# Reshaping a minibinder for a ricin B lectin domain protein

Our target is a ricin B lectin domain-containing protein from the plant order Lamiales, and what we have may be just one domain of it.

Target sequence: MYCKADSTYSLSISHGKVILVRSNPSDPLQHWIKDDKYSHTVRDKDGLPSFALINKATGQALKHSIGPNHPVQLVEYNPNTLDQSILWAEKELGDGYRAVRMVNNIRLNFDALHGERHHGGVHDGTTVVLGEWKNGENQHWRIDFHCKIYILLLLLPEAVRFAGFSDNVRIISSPVPIIP

The site centers on a greasy, largely helical stretch from Lys148 to Phe165, including Ile149, Leu152, Leu156 and Phe162. Beside it lie polar loops carrying Lys56 and Tyr77 to Asn80. Facing it is a 63-residue binder with two helices.

Starting binder: QSEPEFLAQAAREVKAFAERAKARYDEFARQNPDPRAQQRLRNRLGLEIIREMERLFEEYERQ

Co-folded model of the target and the binder:
């Protein structure tokens, strides 16, 4: 999962913090599980379905920040409890990227802090916060799914259901960093 | 090995792995009534199942 500002940095966890790091498709800290278990029960004000984002390495869910320009937080994922503070919605932006926003406040969007080009762009250690919409490339996000693992998830719904994920759970990978 | 043959074999292996994980969970739940401890184990085992799927794909792709 990465923003349009620079695809060579991906969403990860370091020392309990949600940050961007140099993309490494083999690093499970850069892999996320998209779980839409509550998508029919919880929708944003525009009717878009909700989802949770769970780190594959740590099992922690992304939690809403305490306010604008504060870091996205981490919490133990409990699939048996409806907790809106770990639910997000996404909106297609028409450029192949999406805005990722709080399901219960779509004004607050994933924002790579100070990741605008005139501030030097994104880098290793860039904090991911929630920000009001400025249409910056640091607010445009891309989710690349691991297609082959998805096929096994579809073939084994009982195993997925045991884990507490939805039958339509998806795994998000980081891109291969390609530098000319 | 063809991709359909791999997927059939991988599905059988992951199913068996998940059944063993469920058995471990059921044994733990019988001995430990704390619902939070039960849920933490279930989440861990769910992640192990996903990692096993990924391991099998990585092994197949190295061929």
């Amino acid at each position: 999962m990465y923003c349009k500002a620079d695809s060579t940095y991906s969403l990860s966890i370091s020392h309990g913090k949600v940050i961007l790091v140099r993309s490494n498709p083999s690093d499970p800290l850069q892999h996320w599980i998209k779980d839409d278990k509550y998508s029919h029960t919880v929708r944003d004000k525009d009717g878009l379905p909700s989802f949770a984002l769970i780190n594959k390495a740590t099992g922690q869910a992304l939690k809403h920040s305490i306010g604008p320009n504060h870091p996205v937080q981490l919490v133990e994922y409990n699939p048996n409890t409806l907790d809106q503070s770990i639910l997000w919605a996404e909106k297609e932006l028409g450029d192949g990227y999406r805005a990722v926003r709080m399901v219960n406040n779509i004004r607050l969007n994933f924002d790579a802090l100070h990741g605008e080009r005139h501030h030097g762009g994104v880098h290793d250690g860039t904090t991911v916060v929630l920000g009001e919409w400025k249409n910056g490339e640091n607010q445009h996000w891309r989710i690349d799914f691991h297609c082959k693992i998805y096929i096994l998830l579809l073939l084994l719904p009982e195993a997925v259901r045991f884990a507490g994920f939805s039958d339509n759970v998806r795994i998000i990978s980081s891109p291969v960093p390609i530098i000319p | 090995q063809s991709e359909p043959e791999f997927l059939a074999q991988a599905a059988r292996e992951v199913k068996a792995f998940a059944e063993r994980a469920k058995a471990r969970y059921d044994e733990f739940a019988r001995q430990n009534p704390d619902p939070r401890a039960q849920q933490r184990l279930r989440n861990r085992l769910g992640l192990e199942i996903i990692r096993e799927m990924e391991r099998l794909f990585e092994e197949y792709e190295r061929q």

Each variant is built on the baseline, our best design so far, and compared with it. Every structure and binding effect here is a model's estimate, presumably a sensible one, and none has been measured.

## 1. A11G

We begin with A11G, and the predicted effect is negative. The binder's Ala11, in the first helix, only grazes the target's Leu152 and Leu156, yet with glycine the model cannot place the binder reliably. Glycine removes a methyl group and makes helices floppier, either of which could explain it.

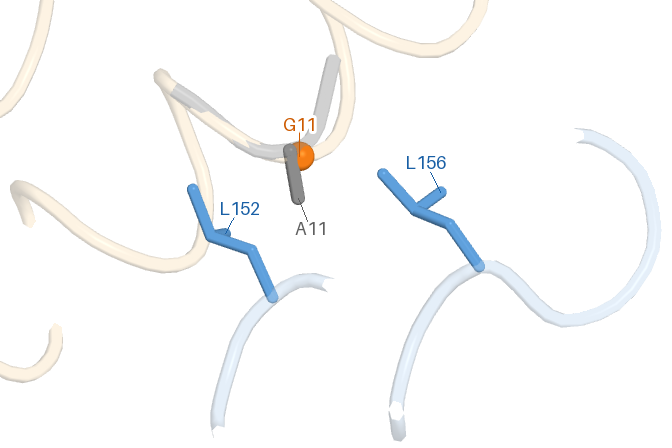
A11G near the target's Leu152 and Leu156, with the old side chain in gray, the new in orange and target residues in blue. These views use one predicted model apiece and draw its polar contacts as dashes; the discussion ignores those that don't recur across predictions.

## 2. K15E

K15E brings a predicted loss. One turn along, the binder's Lys15 just brushes the target's Leu156, and with glutamate the binding position becomes uncertain. So faint a contact explains little, though a shorter, negative side chain may be a poor neighbor for a stretch that includes the target's Glu158.

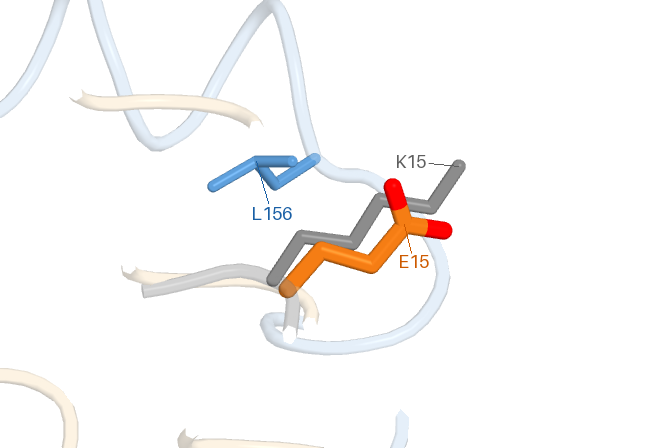
K15E beside the target's Leu156.

## 3. M53A

With M53A, we get a predicted gain. In the binder's second helix, Met53 lies against the target's Leu152 and Leu153, whereas alanine meets Ile149. The binder also gives up Ile50's contact with the target's Lys56 and Glu61's salt bridge to the target's Lys148.

Why would less contact help? Perhaps methionine crowds this spot, and a methyl group lets the helix settle more comfortably. M53A enters the baseline.

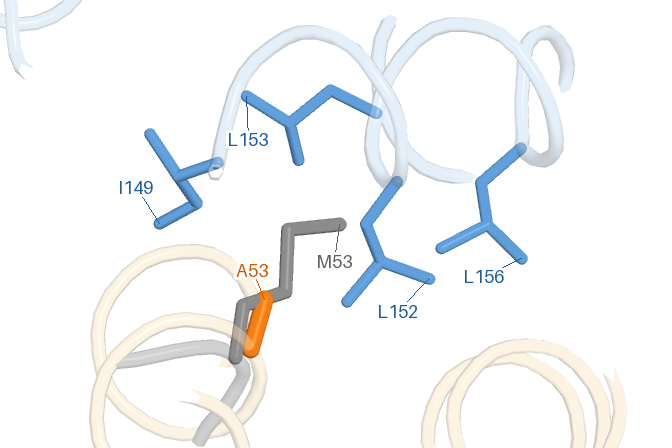
M53A among the target's Ile149, Leu152, Leu153 and Leu156.

## 4. A21G and I49V

Together, A21G and I49V give a large predicted loss. Both binder positions face the target's Phe162: Ala21 skims it from the first helix, and Ile49 presses on it from the second. The variant has no dependable placement. Trimming both may loosen the pocket around the ring, but we cannot divide the blame.

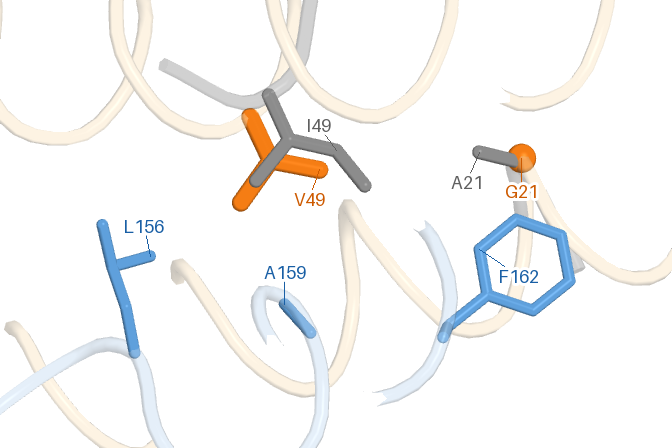
I49V and A21G with the target's Leu156, Ala159 and Phe162.

## 5. R40A and A53M

For R40A with A53M, the predicted effect is strongly negative. In the baseline, the binder's Arg40 rests on the target's Glu76 and Ala53 on the target's Ile149; after the swaps, the model cannot settle on a complex.

Notice that this variant is simply our starting design plus R40A. Since that design has a defined interface, Arg40 probably contributes, perhaps by putting positive charge near the glutamate.

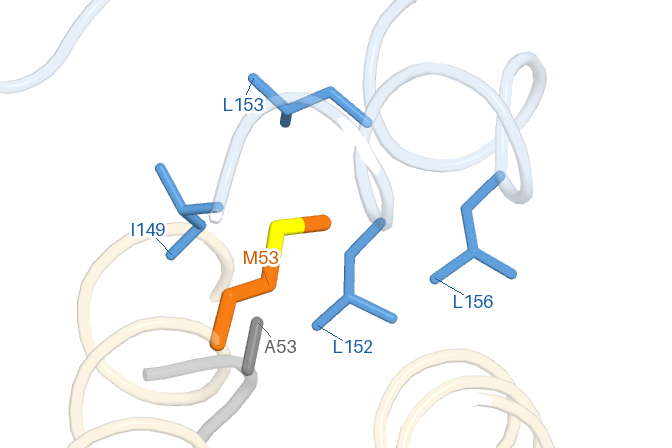
A53M with the target's Ile149, Leu152, Leu153 and Leu156.

## 6. L47A

A large predicted loss follows L47A. The binder's Leu47, in the second helix, leans on the target's Lys56, and alanine leaves the docking unresolved. Lysine has a greasy stem beneath its charge, and leucine plausibly covers a surface that alanine cannot reach.

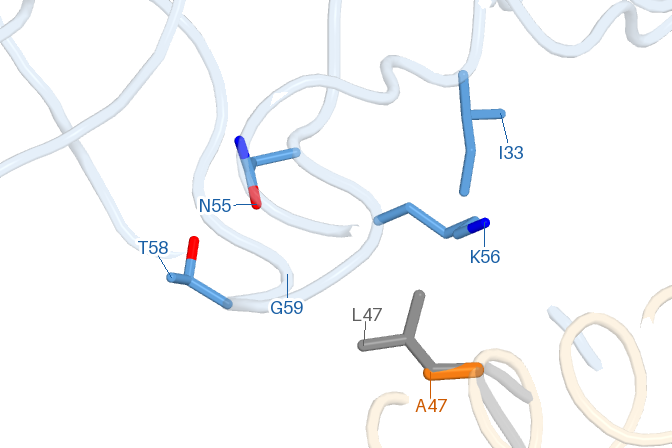
L47A, laid onto the earlier design's pose, near the target's Ile33, Asn55, Lys56, Thr58 and Gly59.

## 7. L45V

The predicted effect of L45V is negative. The binder's Leu45 is another second-helix partner of the target's Phe162, and with valine no convincing arrangement emerges. Valine is hydrophobic too, but shorter and less at home in a helix, so reach or helix stability may suffer.

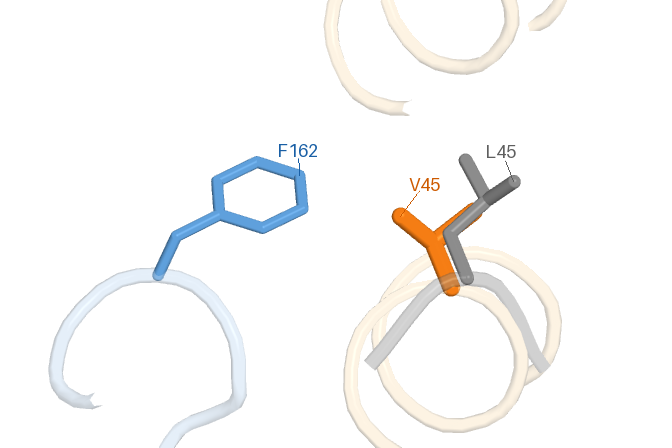
L45V beside the target's Phe162.

## 8. A53V

A53V comes out as a predicted loss. The binder's Ala53 sits against the target's Ile149, while the valine variant cannot be positioned with confidence. Alanine now beats both methionine and valine, which suggests limited room. Valine's branching close to the backbone may be especially awkward.

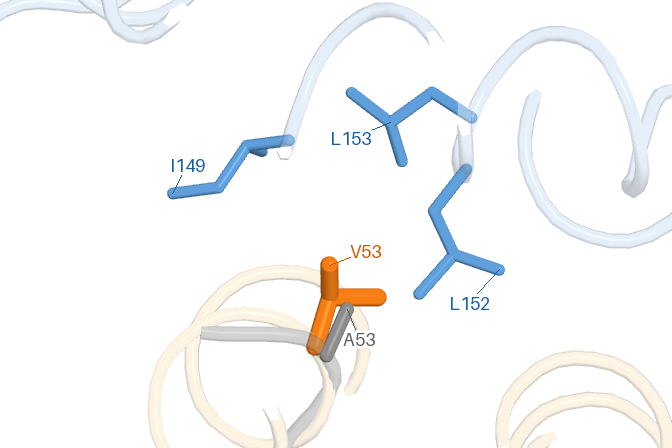
A53V facing the target's Ile149, Leu152 and Leu153.

## 9. E54Q

For E54Q, the predicted effect is about neutral. The binder's Glu54, in the second helix, touches the target's Lys56 and Ile149 and forms a salt bridge with that lysine. Glutamine keeps the packing and substitutes a hydrogen bond. The binder's Leu47 and Ile50 also pick up the target's Gly59 and Lys56, respectively.

Apparently, a polar partner of the same shape can stand in for the charge. The baseline keeps glutamate.

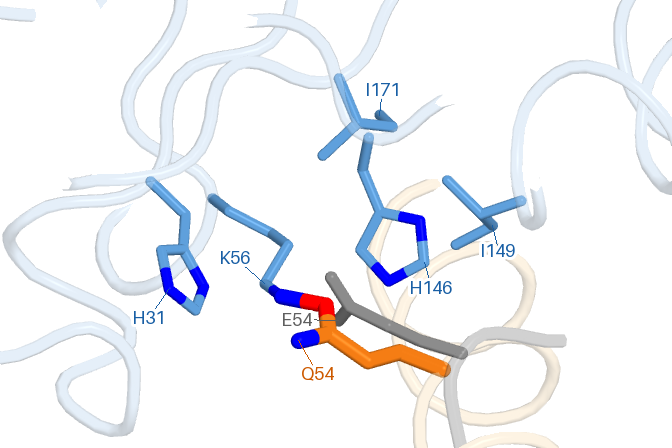
E54Q with the target's His31, Lys56, His146, Ile149 and Ile171.

## 10. G46S

G46S produces a large predicted loss. The binder's Gly46, within the second helix, lies just at the edge of the target's Ala163, and with serine the model finds no trustworthy fit. Glycine may be what lets the backbones approach, so that even a small polar side chain gets in the way.

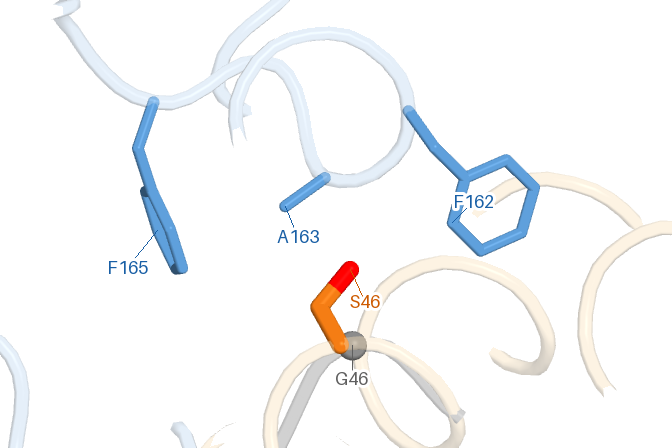
G46S near the target's Phe162, Ala163 and Phe165.

## 11. R42K

Now R42K, whose predicted effect is sharply negative. The binder's Arg42, in the second helix, both lies against the target's Phe162 and hydrogen bonds to its backbone. Lysine preserves the charge, yet the binder's placement becomes unreliable. Arginine's longer reach and flat, hydrogen-bonding tip are probably what matter.

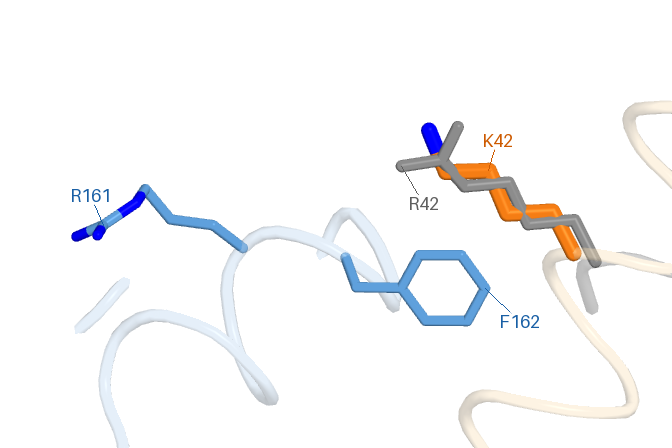
R42K beside the target's Arg161 and Phe162.

## 12. K15R and P33G

Pairing K15R with P33G yields a predicted gain. Where the binder's Lys15 only brushed the target's Leu156, arginine rests on it and hydrogen bonds to the backbone of the target's Leu155. Binder position 33, in the connecting loop, makes no lasting target contact as proline or glycine.

The new contacts make arginine the likelier explanation, but a more flexible loop could contribute, and neither swap is tested alone. Both join the baseline.

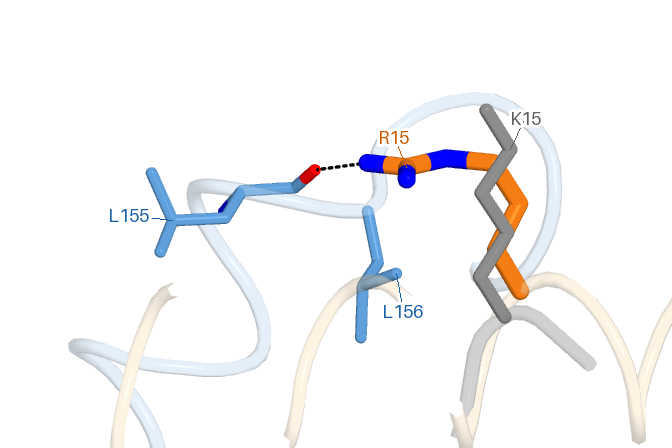
K15R with the target's Leu155 and Leu156.

## 13. L7F and R42K

L7F combined with R42K gives a large predicted loss. The binder's Leu7, early in the first helix, contacts the target's Ile151 and Leu152, while Arg42 holds the target's Phe162. The variant lacks a credible docking position. R42K alone did similar damage on the previous baseline, so we learn little about phenylalanine.

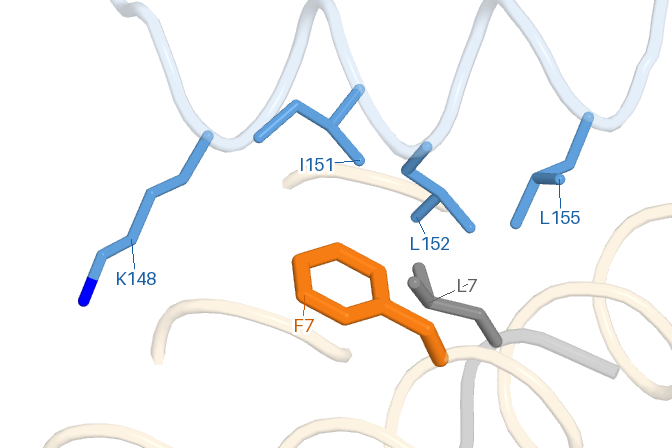
L7F near the target's Lys148, Ile151, Leu152 and Leu155.

## 14. R42K

On the current baseline, R42K alone has a strongly negative predicted effect. The binder's Arg42 again supplies packing and a backbone hydrogen bond at the target's Phe162, and lysine again leaves the complex ill-defined. The swaps at 15 and 33 do not compensate, and this loss needs no help from L7F.

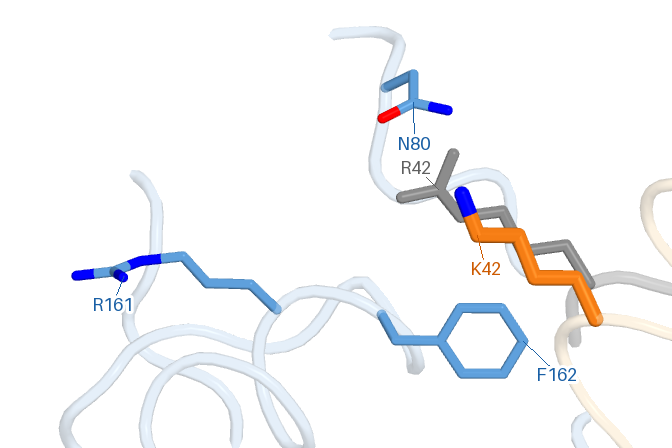
R42K with the target's Asn80, Arg161 and Phe162.

## 15. F57V

F57V delivers a large predicted gain. Late in the second helix, the binder's Phe57 covers the target's Lys148, Ile149 and Leu152; valine keeps only the first two. Around it, the binder's Glu3 gains a salt bridge to the target's Lys148, and Tyr60 settles against that same lysine. The binder's Ile50 picks up the target's Phe165, while Ala53 lets go of the target's Ile149.

One reading is that the bulky ring props this end of the interface open, and valine lets its neighbors close in. We carry F57V forward.

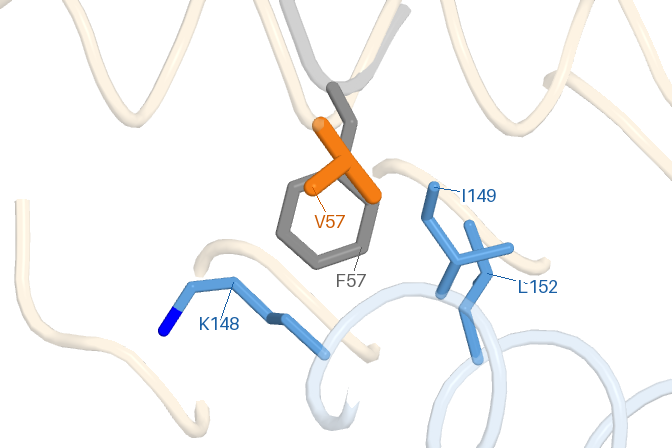
F57V against the target's Lys148, Ile149 and Leu152.

## 16. E3D and R42M

With E3D and R42M, we see a large predicted loss. At the start of the binder's first helix, aspartate retains Glu3's salt bridge to the target's Lys148. At binder position 42, methionine still touches the target's Phe162 but cannot make arginine's backbone hydrogen bond. That missing bond is the natural suspect, given the lysine results, although this pair does not isolate it.

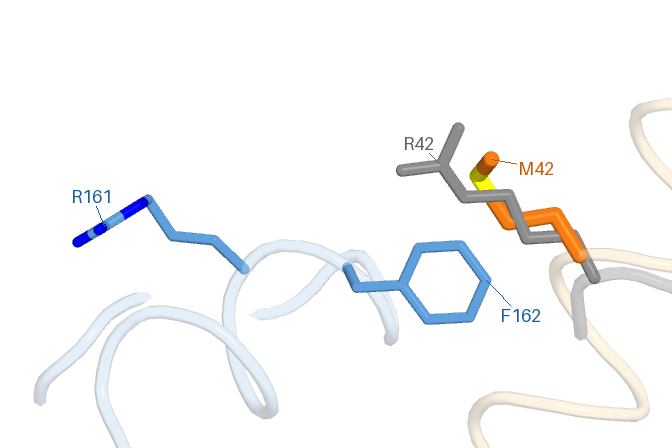
R42M beside the target's Arg161 and Phe162.

## 17. L7F and E54Q

L7F with E54Q leaves predicted binding essentially unchanged. The binder's Leu7 now touches only the target's Leu152, and phenylalanine extends to Lys148 and Ile151 as well. Gln54 again trades the salt bridge with the target's Lys56 for a hydrogen bond, while the binder's Leu47 and Ile50 add the target's Gly59 and Lys56.

Since E54Q alone was neutral earlier, the ring seems tolerated without adding much. The baseline stays as it is.

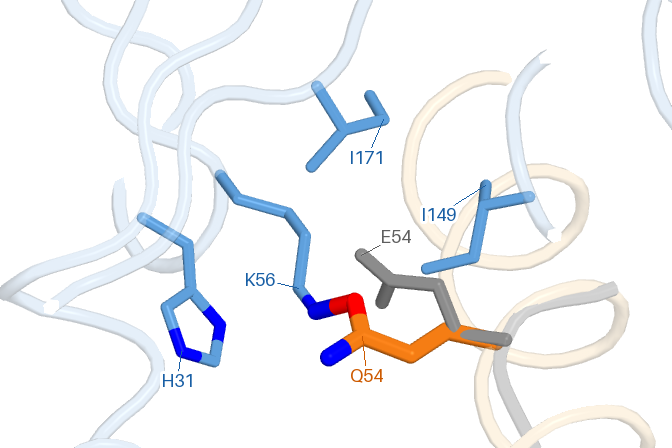
E54Q among the target's His31, Lys56, Ile149 and Ile171.

## 18. Y25E and E54K

The predicted effect of Y25E with E54K is heavily negative. The binder's Tyr25, in the first helix, lies against the target's Phe162, and Glu54 pairs with the target's Lys56. With both replaced, the model has no firm answer for where the binder sits. One swap puts a charge beside a greasy ring and the other sets lysine against lysine, so either could be responsible.

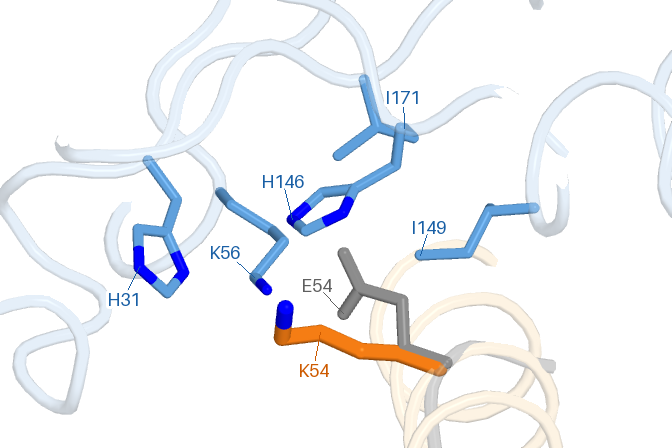
E54K, laid onto the earlier design's pose, near the target's His31, Lys56, His146, Ile149 and Ile171.

## What this target wants

Our best design is the variant from step 15, carrying K15R, P33G, M53A and F57V. It shows a large predicted gain over the start, with a confidently modelled interface.

Final binder: QSEPEFLAQAAREVRAFAERAKARYDEFARQNGDPRAQQRLRNRLGLEIIREAERLVEEYERQ

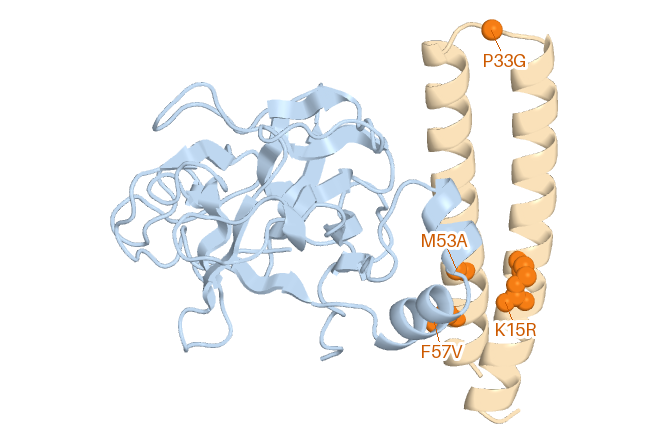
The whole final complex, with the target in pale blue, the binder in pale orange and side chains that differ from the start as orange spheres.

The predictions favor surrounding the target's Phe162 with the binder's Lys22, Tyr25, Ile49 and, above all, Arg42, which also bonds to the backbone. They favor leucine at binder positions 45 and 47, and probably arginine at 15 and 40.

Along the target's greasy stretch, the modelled first helix contributes Leu7, Ala10, Ala11 and Val14, and the second anchors Ile50. Here the preference is for compact side chains at binder positions 46, 53 and 57: glycine, alanine and valine, respectively. The target's Lys56 accepts glutamate or glutamine at binder position 54, and its Lys148 pairs with the binder's Glu3.

As for what to avoid, the predictions argue against replacing the binder's Arg42, enlarging Gly46 or Ala53, shortening Leu45 or Leu47, and putting glycine at 11, glutamate at 15 or phenylalanine at 57. They favor side chains sized to the space available, even when that means touching less of the target.